Designing a nanobody against the ATP synthase epsilon chain

The target is the epsilon chain of ATP synthase from Actinomycetota, a subunit of the enzyme's central stalk. The binding site lies mostly on beta strands and combines a hydrophobic surface with several glutamates.

Target sequence: MAELNVEIVAVDRNIWSGTAKFLFTRTTVGEIGILPRHIPLVAQLVDDAMVRVEREGEKDLRIAVDGGFLSVTEEGVSILAESAEFESEIDEAAAKQDSESDDPRIAARGRARLRAVGAID

Starting nanobody (VHH) sequence: QVQLVESGGGLVQAGGSLRLSCAASGFTYPIYLVAWYRQAPGKEREWVAAITSDSGITKYADSVKGRFTISRDNAKNTVYLQMNSLKPEDTAVYYCYVTSNRSYWGQGTQVTVSA

Modelled complex:
């Protein structure tokens, strides 16, 4: 069975490493899905991106990502991000409050978190 | 044969500046991303700054924003990290990281910032 190696790296720590069937996210030029053996590329993630990692026989991982790059090589896919939070770590009420902030950076982080918990698209 | 040549490290007093260089050669596939990582003793390696090869889009760790600038000289196939207002906390081995068809690491250059 073909598998995709995934690394999600934030500043000062590796958030998660593992294998997946599929990775999905939104870049500045559109939504993209990565299957195993995808050709090499780099894309900039949107400021309010959510990354979805679909795994064999396990619940999808949903990660709010604050600023970063999607990087695909023959070795797999990496997300290089300023910060990242798993769905399970997110306080939805706090994310909703952040999404309404006058500070665009805080608002984008709030939206990414809301997307990760499934509160918005 | 792929080569990454890092240079520009050294000893500097706090508040000072250094410019690191990463010269890339021998690639037969396009380079997509160049980044700088650093590793202080007893800590995990962390990324510091990144630049895309085609569009020149840059991103920085919060700890270095406003002090460090990553740039590219396309004519020389070289990426620079200008480090200003250095702090003792910036002391680390700095590594060049390049993605192409695979990912590649340089051997590292030591930066030491004395108080």

All structures and binding outcomes described here are computed, and none has been measured. Residues are numbered sequentially along each chain, not by an antibody scheme.

In the starting model, the binder's CDR1 and CDR2 loops cover target Pro40, Leu41, Val42, Gln44 and Phe69. CDR3 runs along target Thr73, Glu74 and Glu75, while the framework meets target Val11, Asp12, Ala81 and Glu82. Every mutation is in the binder. Each variant is made from and compared with the best design so far, called the reference.

The first variant carries Thr99Ser, at a CDR3 threonine that rests against target Thr73. It ranks worse than the starting design and has no reliably predicted binding mode. Serine keeps the hydroxyl but lacks the methyl group, which may be needed for packing or for shaping the loop.

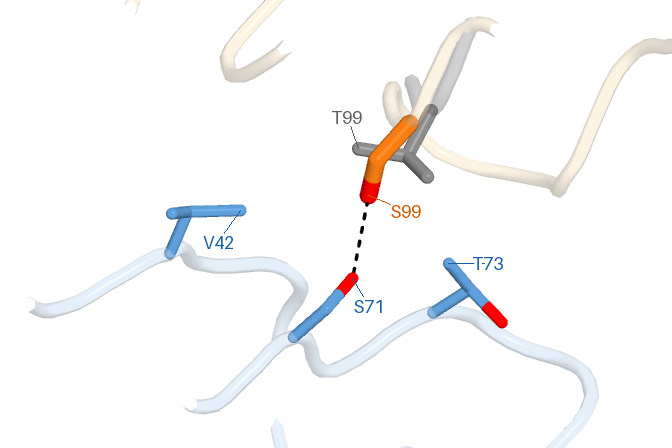
Thr99Ser beside target Val42, Ser71 and Thr73, with the old side chain in gray, the new one in orange and target residues in blue. The close-ups each come from a single predicted structure, whose polar contacts are dashed; the text counts only contacts that most of the models share.

Leu33Ile changes a CDR1 leucine in contact with target Val42 and Phe69. Predicted binding is much weaker, and the binder's placement becomes uncertain. Isoleucine is similarly hydrophobic but branches closer to the backbone, so shape probably matters here.

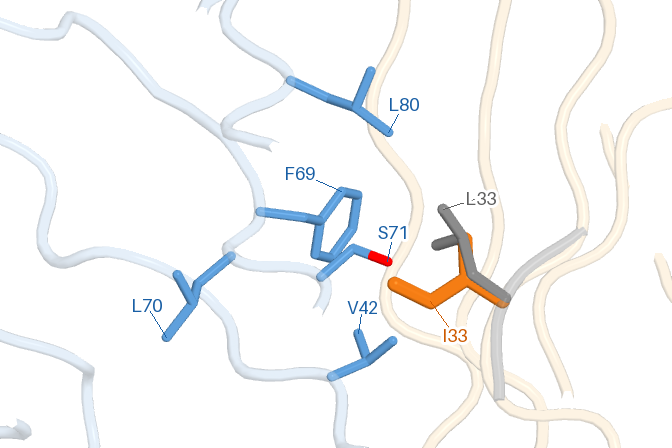
Leu33Ile overlaid on the reference pose, near target Val42, Phe69 and Leu80.

Tyr32Trp and Lys59Pro come together. The tyrosine lies against target Pro40, Leu41 and Val42, and the CDR2 lysine against target Gln44 and Phe69. The pair ranks far worse, yielding no dependable complex. Tryptophan may be too bulky, or proline may disturb the binder's backbone.

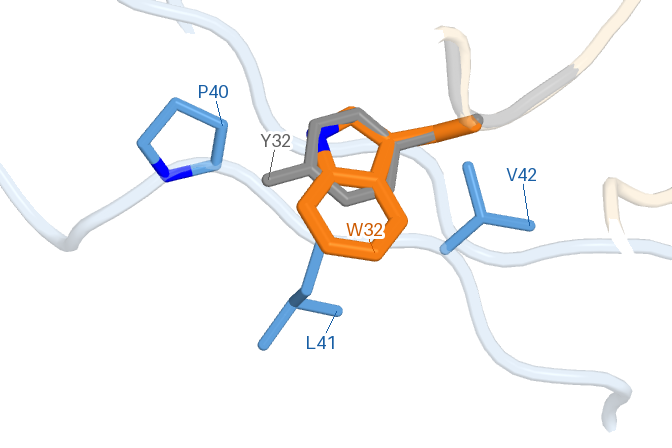
Tyr32Trp overlaid on the reference pose, near target Pro40, Leu41 and Val42.

Thr99Pro returns to the threonine that touches target Thr73. It is predicted to weaken binding greatly, and no clear binding mode emerges. Proline removes both the hydroxyl and the backbone amide hydrogen, and its rigid ring could distort CDR3.

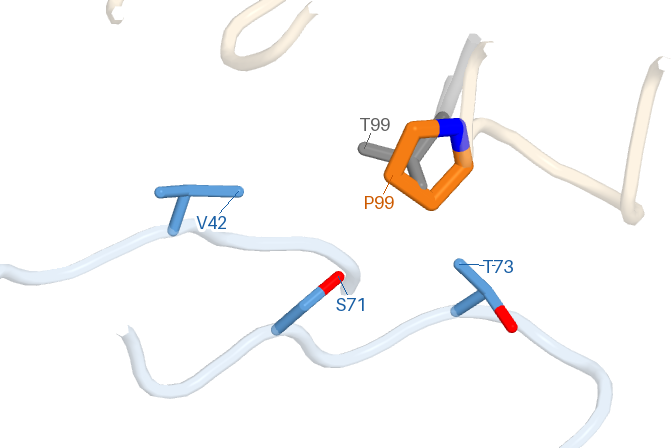
Thr99Pro overlaid on the reference pose, near target Val42, Ser71 and Thr73.

Leu33Glu replaces the leucine on target Val42 and Phe69, while Asn101Arg replaces a CDR3 residue whose backbone hydrogen bonds to that of target Glu74. The modelled interface deteriorates sharply, leaving no trustworthy contacts. Burying a charge against hydrophobic residues is a plausible cost, although the arginine may contribute too.

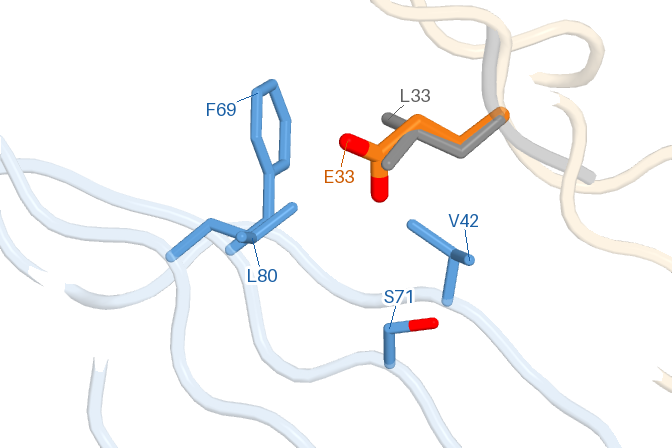
Leu33Glu overlaid on the reference pose, near target Val42, Phe69 and Leu80.

Tyr32Met and Ala50Val alter the tyrosine on target Pro40, Leu41 and Val42 and a CDR2 alanine on target Phe69. The modelled interface improves, and this variant becomes the reference. Both new residues keep their predecessors' partners. Elsewhere, binder Tyr29 reaches target Pro40, binder Trp47 gains a backbone hydrogen bond with target Val11, and binder Asn101 adds a hydrogen bond to target Glu74. Binder Leu33 and Lys59 lose touch with target Phe69 and Gln44, respectively. Flexible methionine and the larger valine may seat the binder more snugly, but neither can be credited alone.

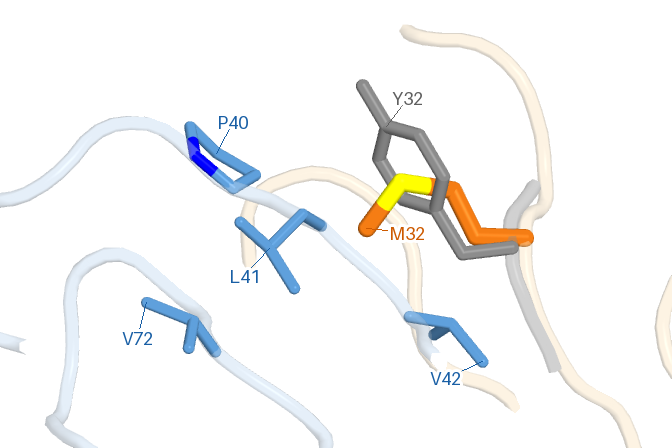
Tyr32Met beside target Pro40, Leu41, Val42 and Val72.

Arg102Gly and Ser103Asn change neighbours in CDR3. The arginine forms salt bridges with target Glu74 and Glu75, and the serine hydrogen bonds to the latter. The variant ranks far worse and cannot be placed reliably. Glycine removes a complementary charge and loosens the backbone, a likely penalty that cannot be separated from the effect of asparagine.

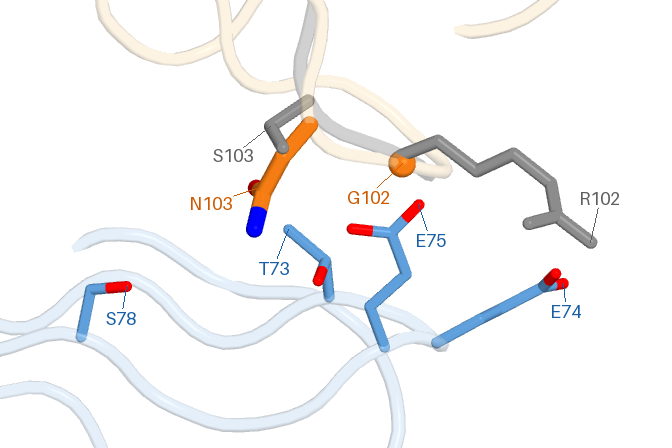
Arg102Gly and Ser103Asn beside target Thr73, Glu74, Glu75 and Ser78.

Met32Tyr restores the original residue over target Pro40, Leu41 and Val42, and Asn101Tyr replaces the asparagine bonded to target Glu74. Together they are predicted to diminish binding greatly, with no convincing complex. Because the starting design accommodates Tyr32, suspicion falls on the bulky ring at 101, though this variant does not isolate it.

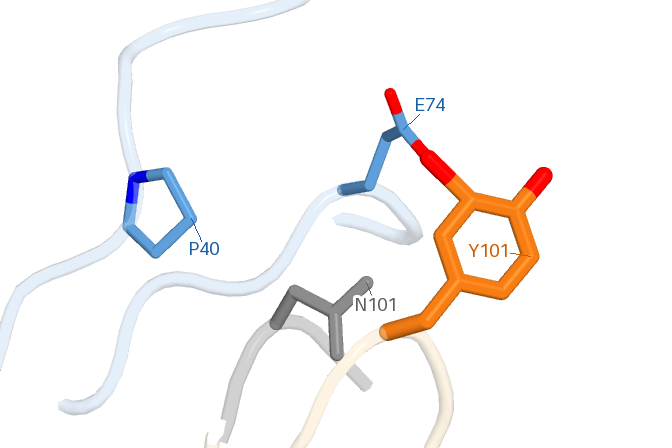
Asn101Tyr beside target Pro40 and Glu74.

Ser103Lys changes only the serine that hydrogen bonds to target Glu75. Predicted binding is stronger, and the mutation joins Met32 and Val50 in the reference. Lysine keeps the backbone hydrogen bond to target Glu75 and lies along that residue, while forming a salt bridge with target Glu7 and a hydrogen bond to target Ser78. Binder Lys59 also gains a salt bridge with target Glu82. A long, positive side chain apparently reaches partners in this acidic patch that serine cannot.

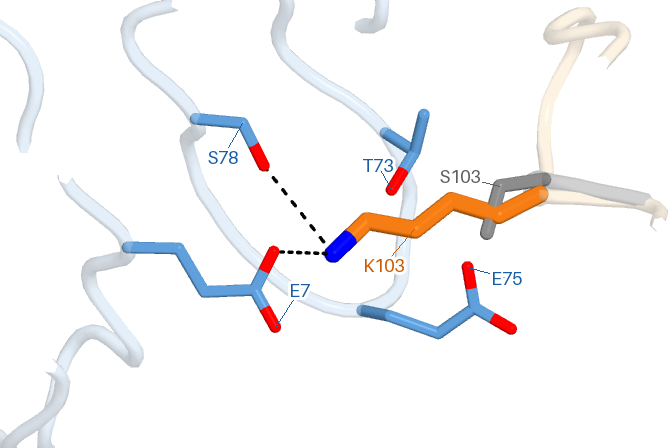
Ser103Lys beside target Glu7, Thr73, Glu75 and Ser78.

Lys103Asn exchanges that lysine, with its links to target Glu7, Glu75 and Ser78, for an amide. The modelled interface deteriorates greatly. Asparagine touches target Thr73 and hydrogen bonds to Glu75, but appears too short to reach Glu7 or Ser78 and has no charge to offer. Binder Trp47 also loses its backbone bond with target Val11, binder Lys59 its salt bridge, and binder Thr99 its contact with target Thr73.

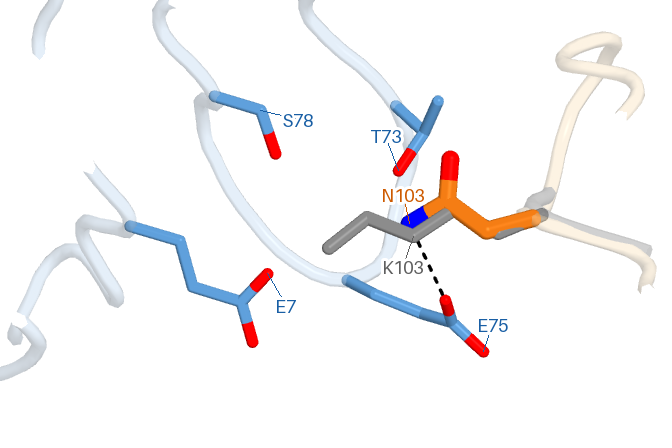
Lys103Asn beside target Glu7, Thr73, Glu75 and Ser78.

Ser100Gly is paired with Asn101Met. The serine only grazes target Pro40, Val72 and Thr73, whereas the asparagine hydrogen bonds to target Glu74. Predicted binding is far weaker, and the arrangement of the complex is unclear. Methionine lacks the hydrogen-bonding amide side chain, and glycine may make the loop too mobile.

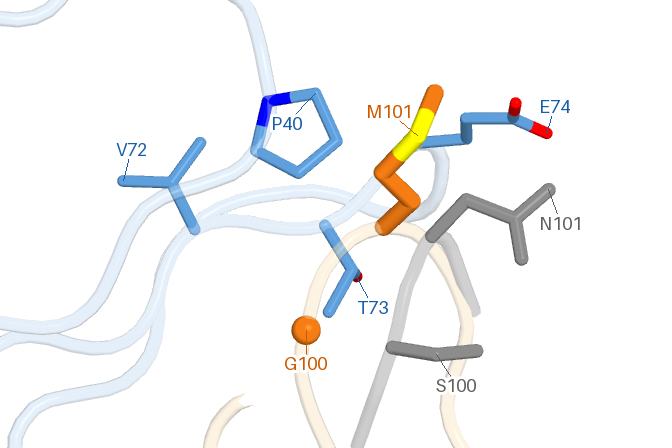
Ser100Gly and Asn101Met overlaid on the reference pose, near target Pro40, Val72, Thr73 and Glu74.

Tyr29Ile replaces a CDR1 ring resting on target Pro40, and Ser100His enlarges the same lightly engaged serine. This combination ranks much worse, without a credible binding mode. Lost ring packing or crowding within the binder's loops could be responsible, but the contacts do not settle the cause.

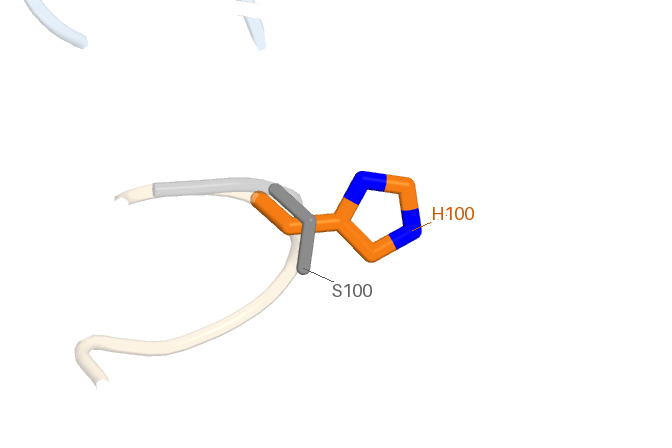
Ser100His overlaid on the reference pose, with no target residue near enough to be drawn.

Ile57Thr and Thr99Asn affect a CDR2 isoleucine on target Gln44 and Phe69 and the threonine on target Thr73. They are predicted to weaken binding substantially. Binder Thr57 retains only the Phe69 contact, and binder Asn99 trades its Thr73 contact for a hydrogen bond to target Ser71. The new bond seemingly does not repay the lost packing.

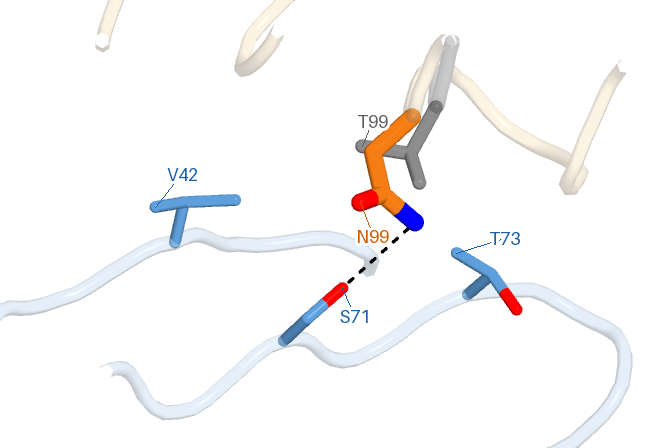
Thr99Asn beside target Val42, Ser71 and Thr73.

Met32Leu and Lys103Arg change the methionine on target Pro40, Leu41 and Val42 and the lysine linked to target Glu7, Glu75 and Ser78. The pair is predicted to boost binding, and both mutations enter the reference. Leucine covers the same hydrophobic patch. Arginine preserves the lysine's interactions and adds packing and a hydrogen bond with target Thr73. Its broad guanidinium group may explain the gain, although leucine could also fit better.

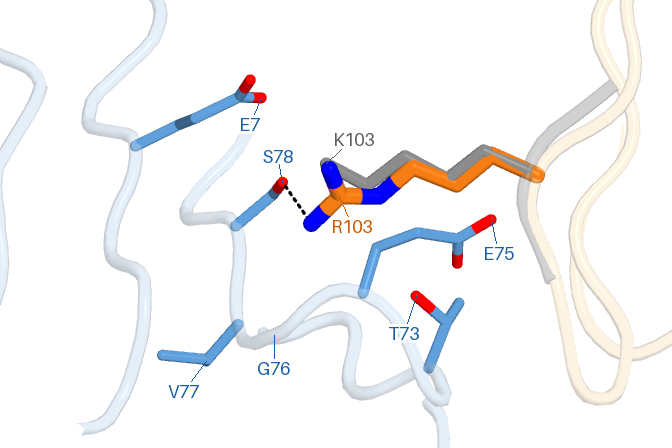
Lys103Arg beside target Glu7, Thr73, Glu75 and Ser78.

Leu32Arg and Asn101Asp replace the leucine on target Pro40, Leu41 and Val42 and the asparagine bonded to target Glu74. The variant ranks far worse, and its position on the target is uncertain. Either charge may be mismatched, since arginine would face a hydrophobic patch and aspartate another carboxylate.

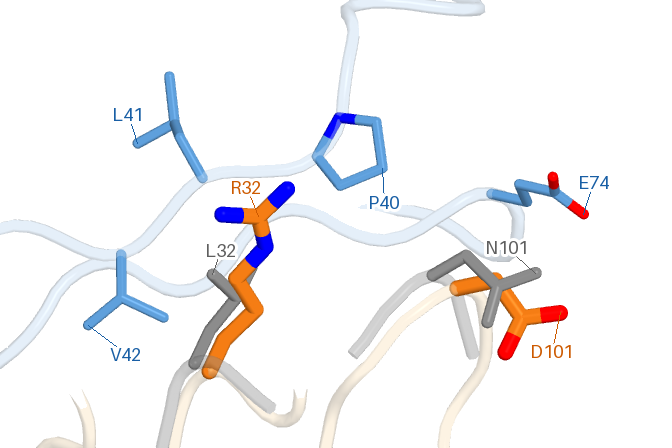
Leu32Arg and Asn101Asp beside target Pro40, Leu41, Val42 and Glu74.

Arg102Leu and Arg103Tyr replace the arginines that form salt bridges with target Glu74 and Glu7, respectively. Predicted binding is much weaker, with no well-defined complex. Stripping positive charge from a loop that faces glutamates is the likely reason.

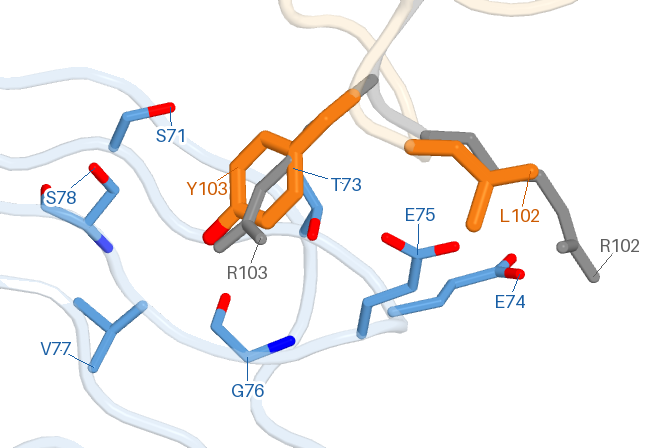
Arg102Leu and Arg103Tyr beside target Thr73, Glu74, Glu75 and Ser78.

Arg103Leu alone changes the residue engaging target Glu7, Thr73, Glu75 and Ser78. The modelled interface deteriorates severely. Leucine keeps only the backbone hydrogen bond to target Glu75, and binder Trp47 loses its backbone bond with target Val11. As with asparagine here, the result suggests a need for reach and positive charge.

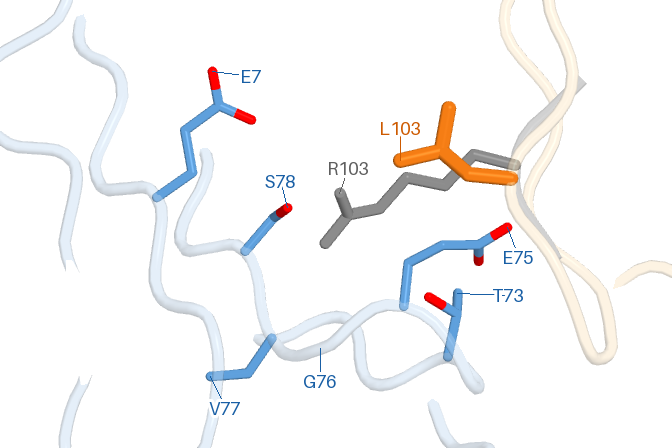
Arg103Leu beside target Glu7, Thr73, Glu75 and Ser78.

Leu33Trp enlarges a leucine that now sits against target Val42 and Leu80. It ranks far worse, and no reliable complex is predicted. The indole is probably too large for a space in which isoleucine also fares poorly.

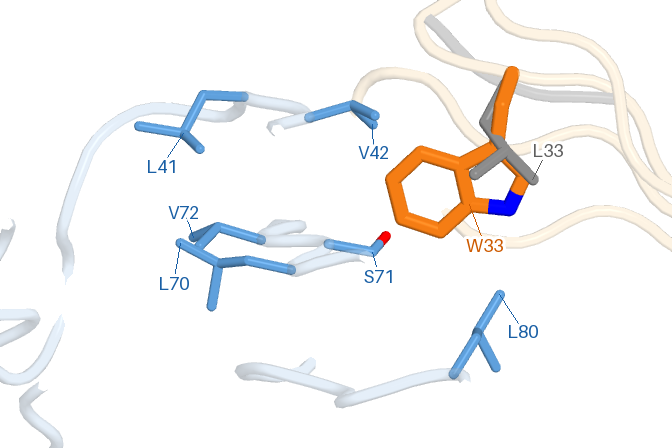
Leu33Trp overlaid on the reference pose, near target Val42, Ser71 and Leu80.

The best design overall carries Tyr32Leu, Ala50Val and Ser103Arg. It ranks far better than the start, and its interface is predicted with confidence.

Final sequence: QVQLVESGGGLVQAGGSLRLSCAASGFTYPILLVAWYRQAPGKEREWVAVITSDSGITKYADSVKGRFTISRDNAKNTVYLQMNSLKPEDTAVYYCYVTSNRRYWGQGTQVTVSA

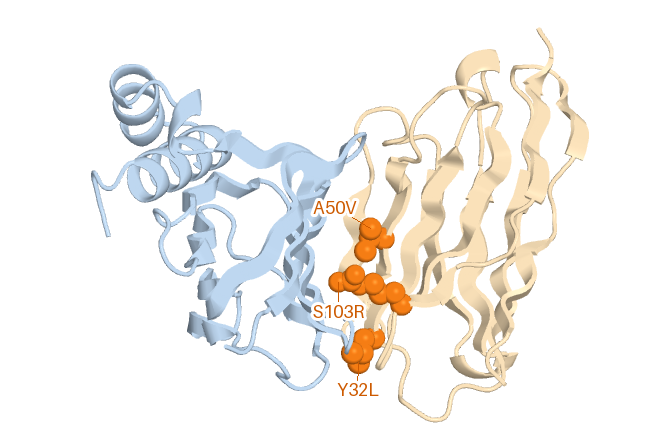
The final complex, with the target in pale blue, the binder in pale orange and side chains that differ from the start as orange spheres.

The predictions favor a binder that meets the target's acidic patch with a positive CDR3. The clearest evidence is at binder position 103, where lysine or arginine reaches target Glu7 and Ser78. Binder Arg102 and Asn101 supply a salt bridge and hydrogen bonding to target Glu74, although their importance is inferred from paired mutations. At binder position 99, threonine against target Thr73 is preferred to serine or proline.

On the hydrophobic surface, the predictions favor medium-sized nonpolar side chains: leucine or methionine at binder position 32 over target Pro40, Leu41 and Val42, leucine at 33, and binder Val50 and Ile57 against target Phe69. Framework Trp47, on target Val11 and Ala81, and Lys65, paired with target Glu82, extend the modelled interface but are untested. The changes to avoid are reshaping binder Leu33, returning to a neutral residue at 103 and, on the less direct evidence of paired mutations, placing charge at 32 or 33 or glycine at 100 or 102.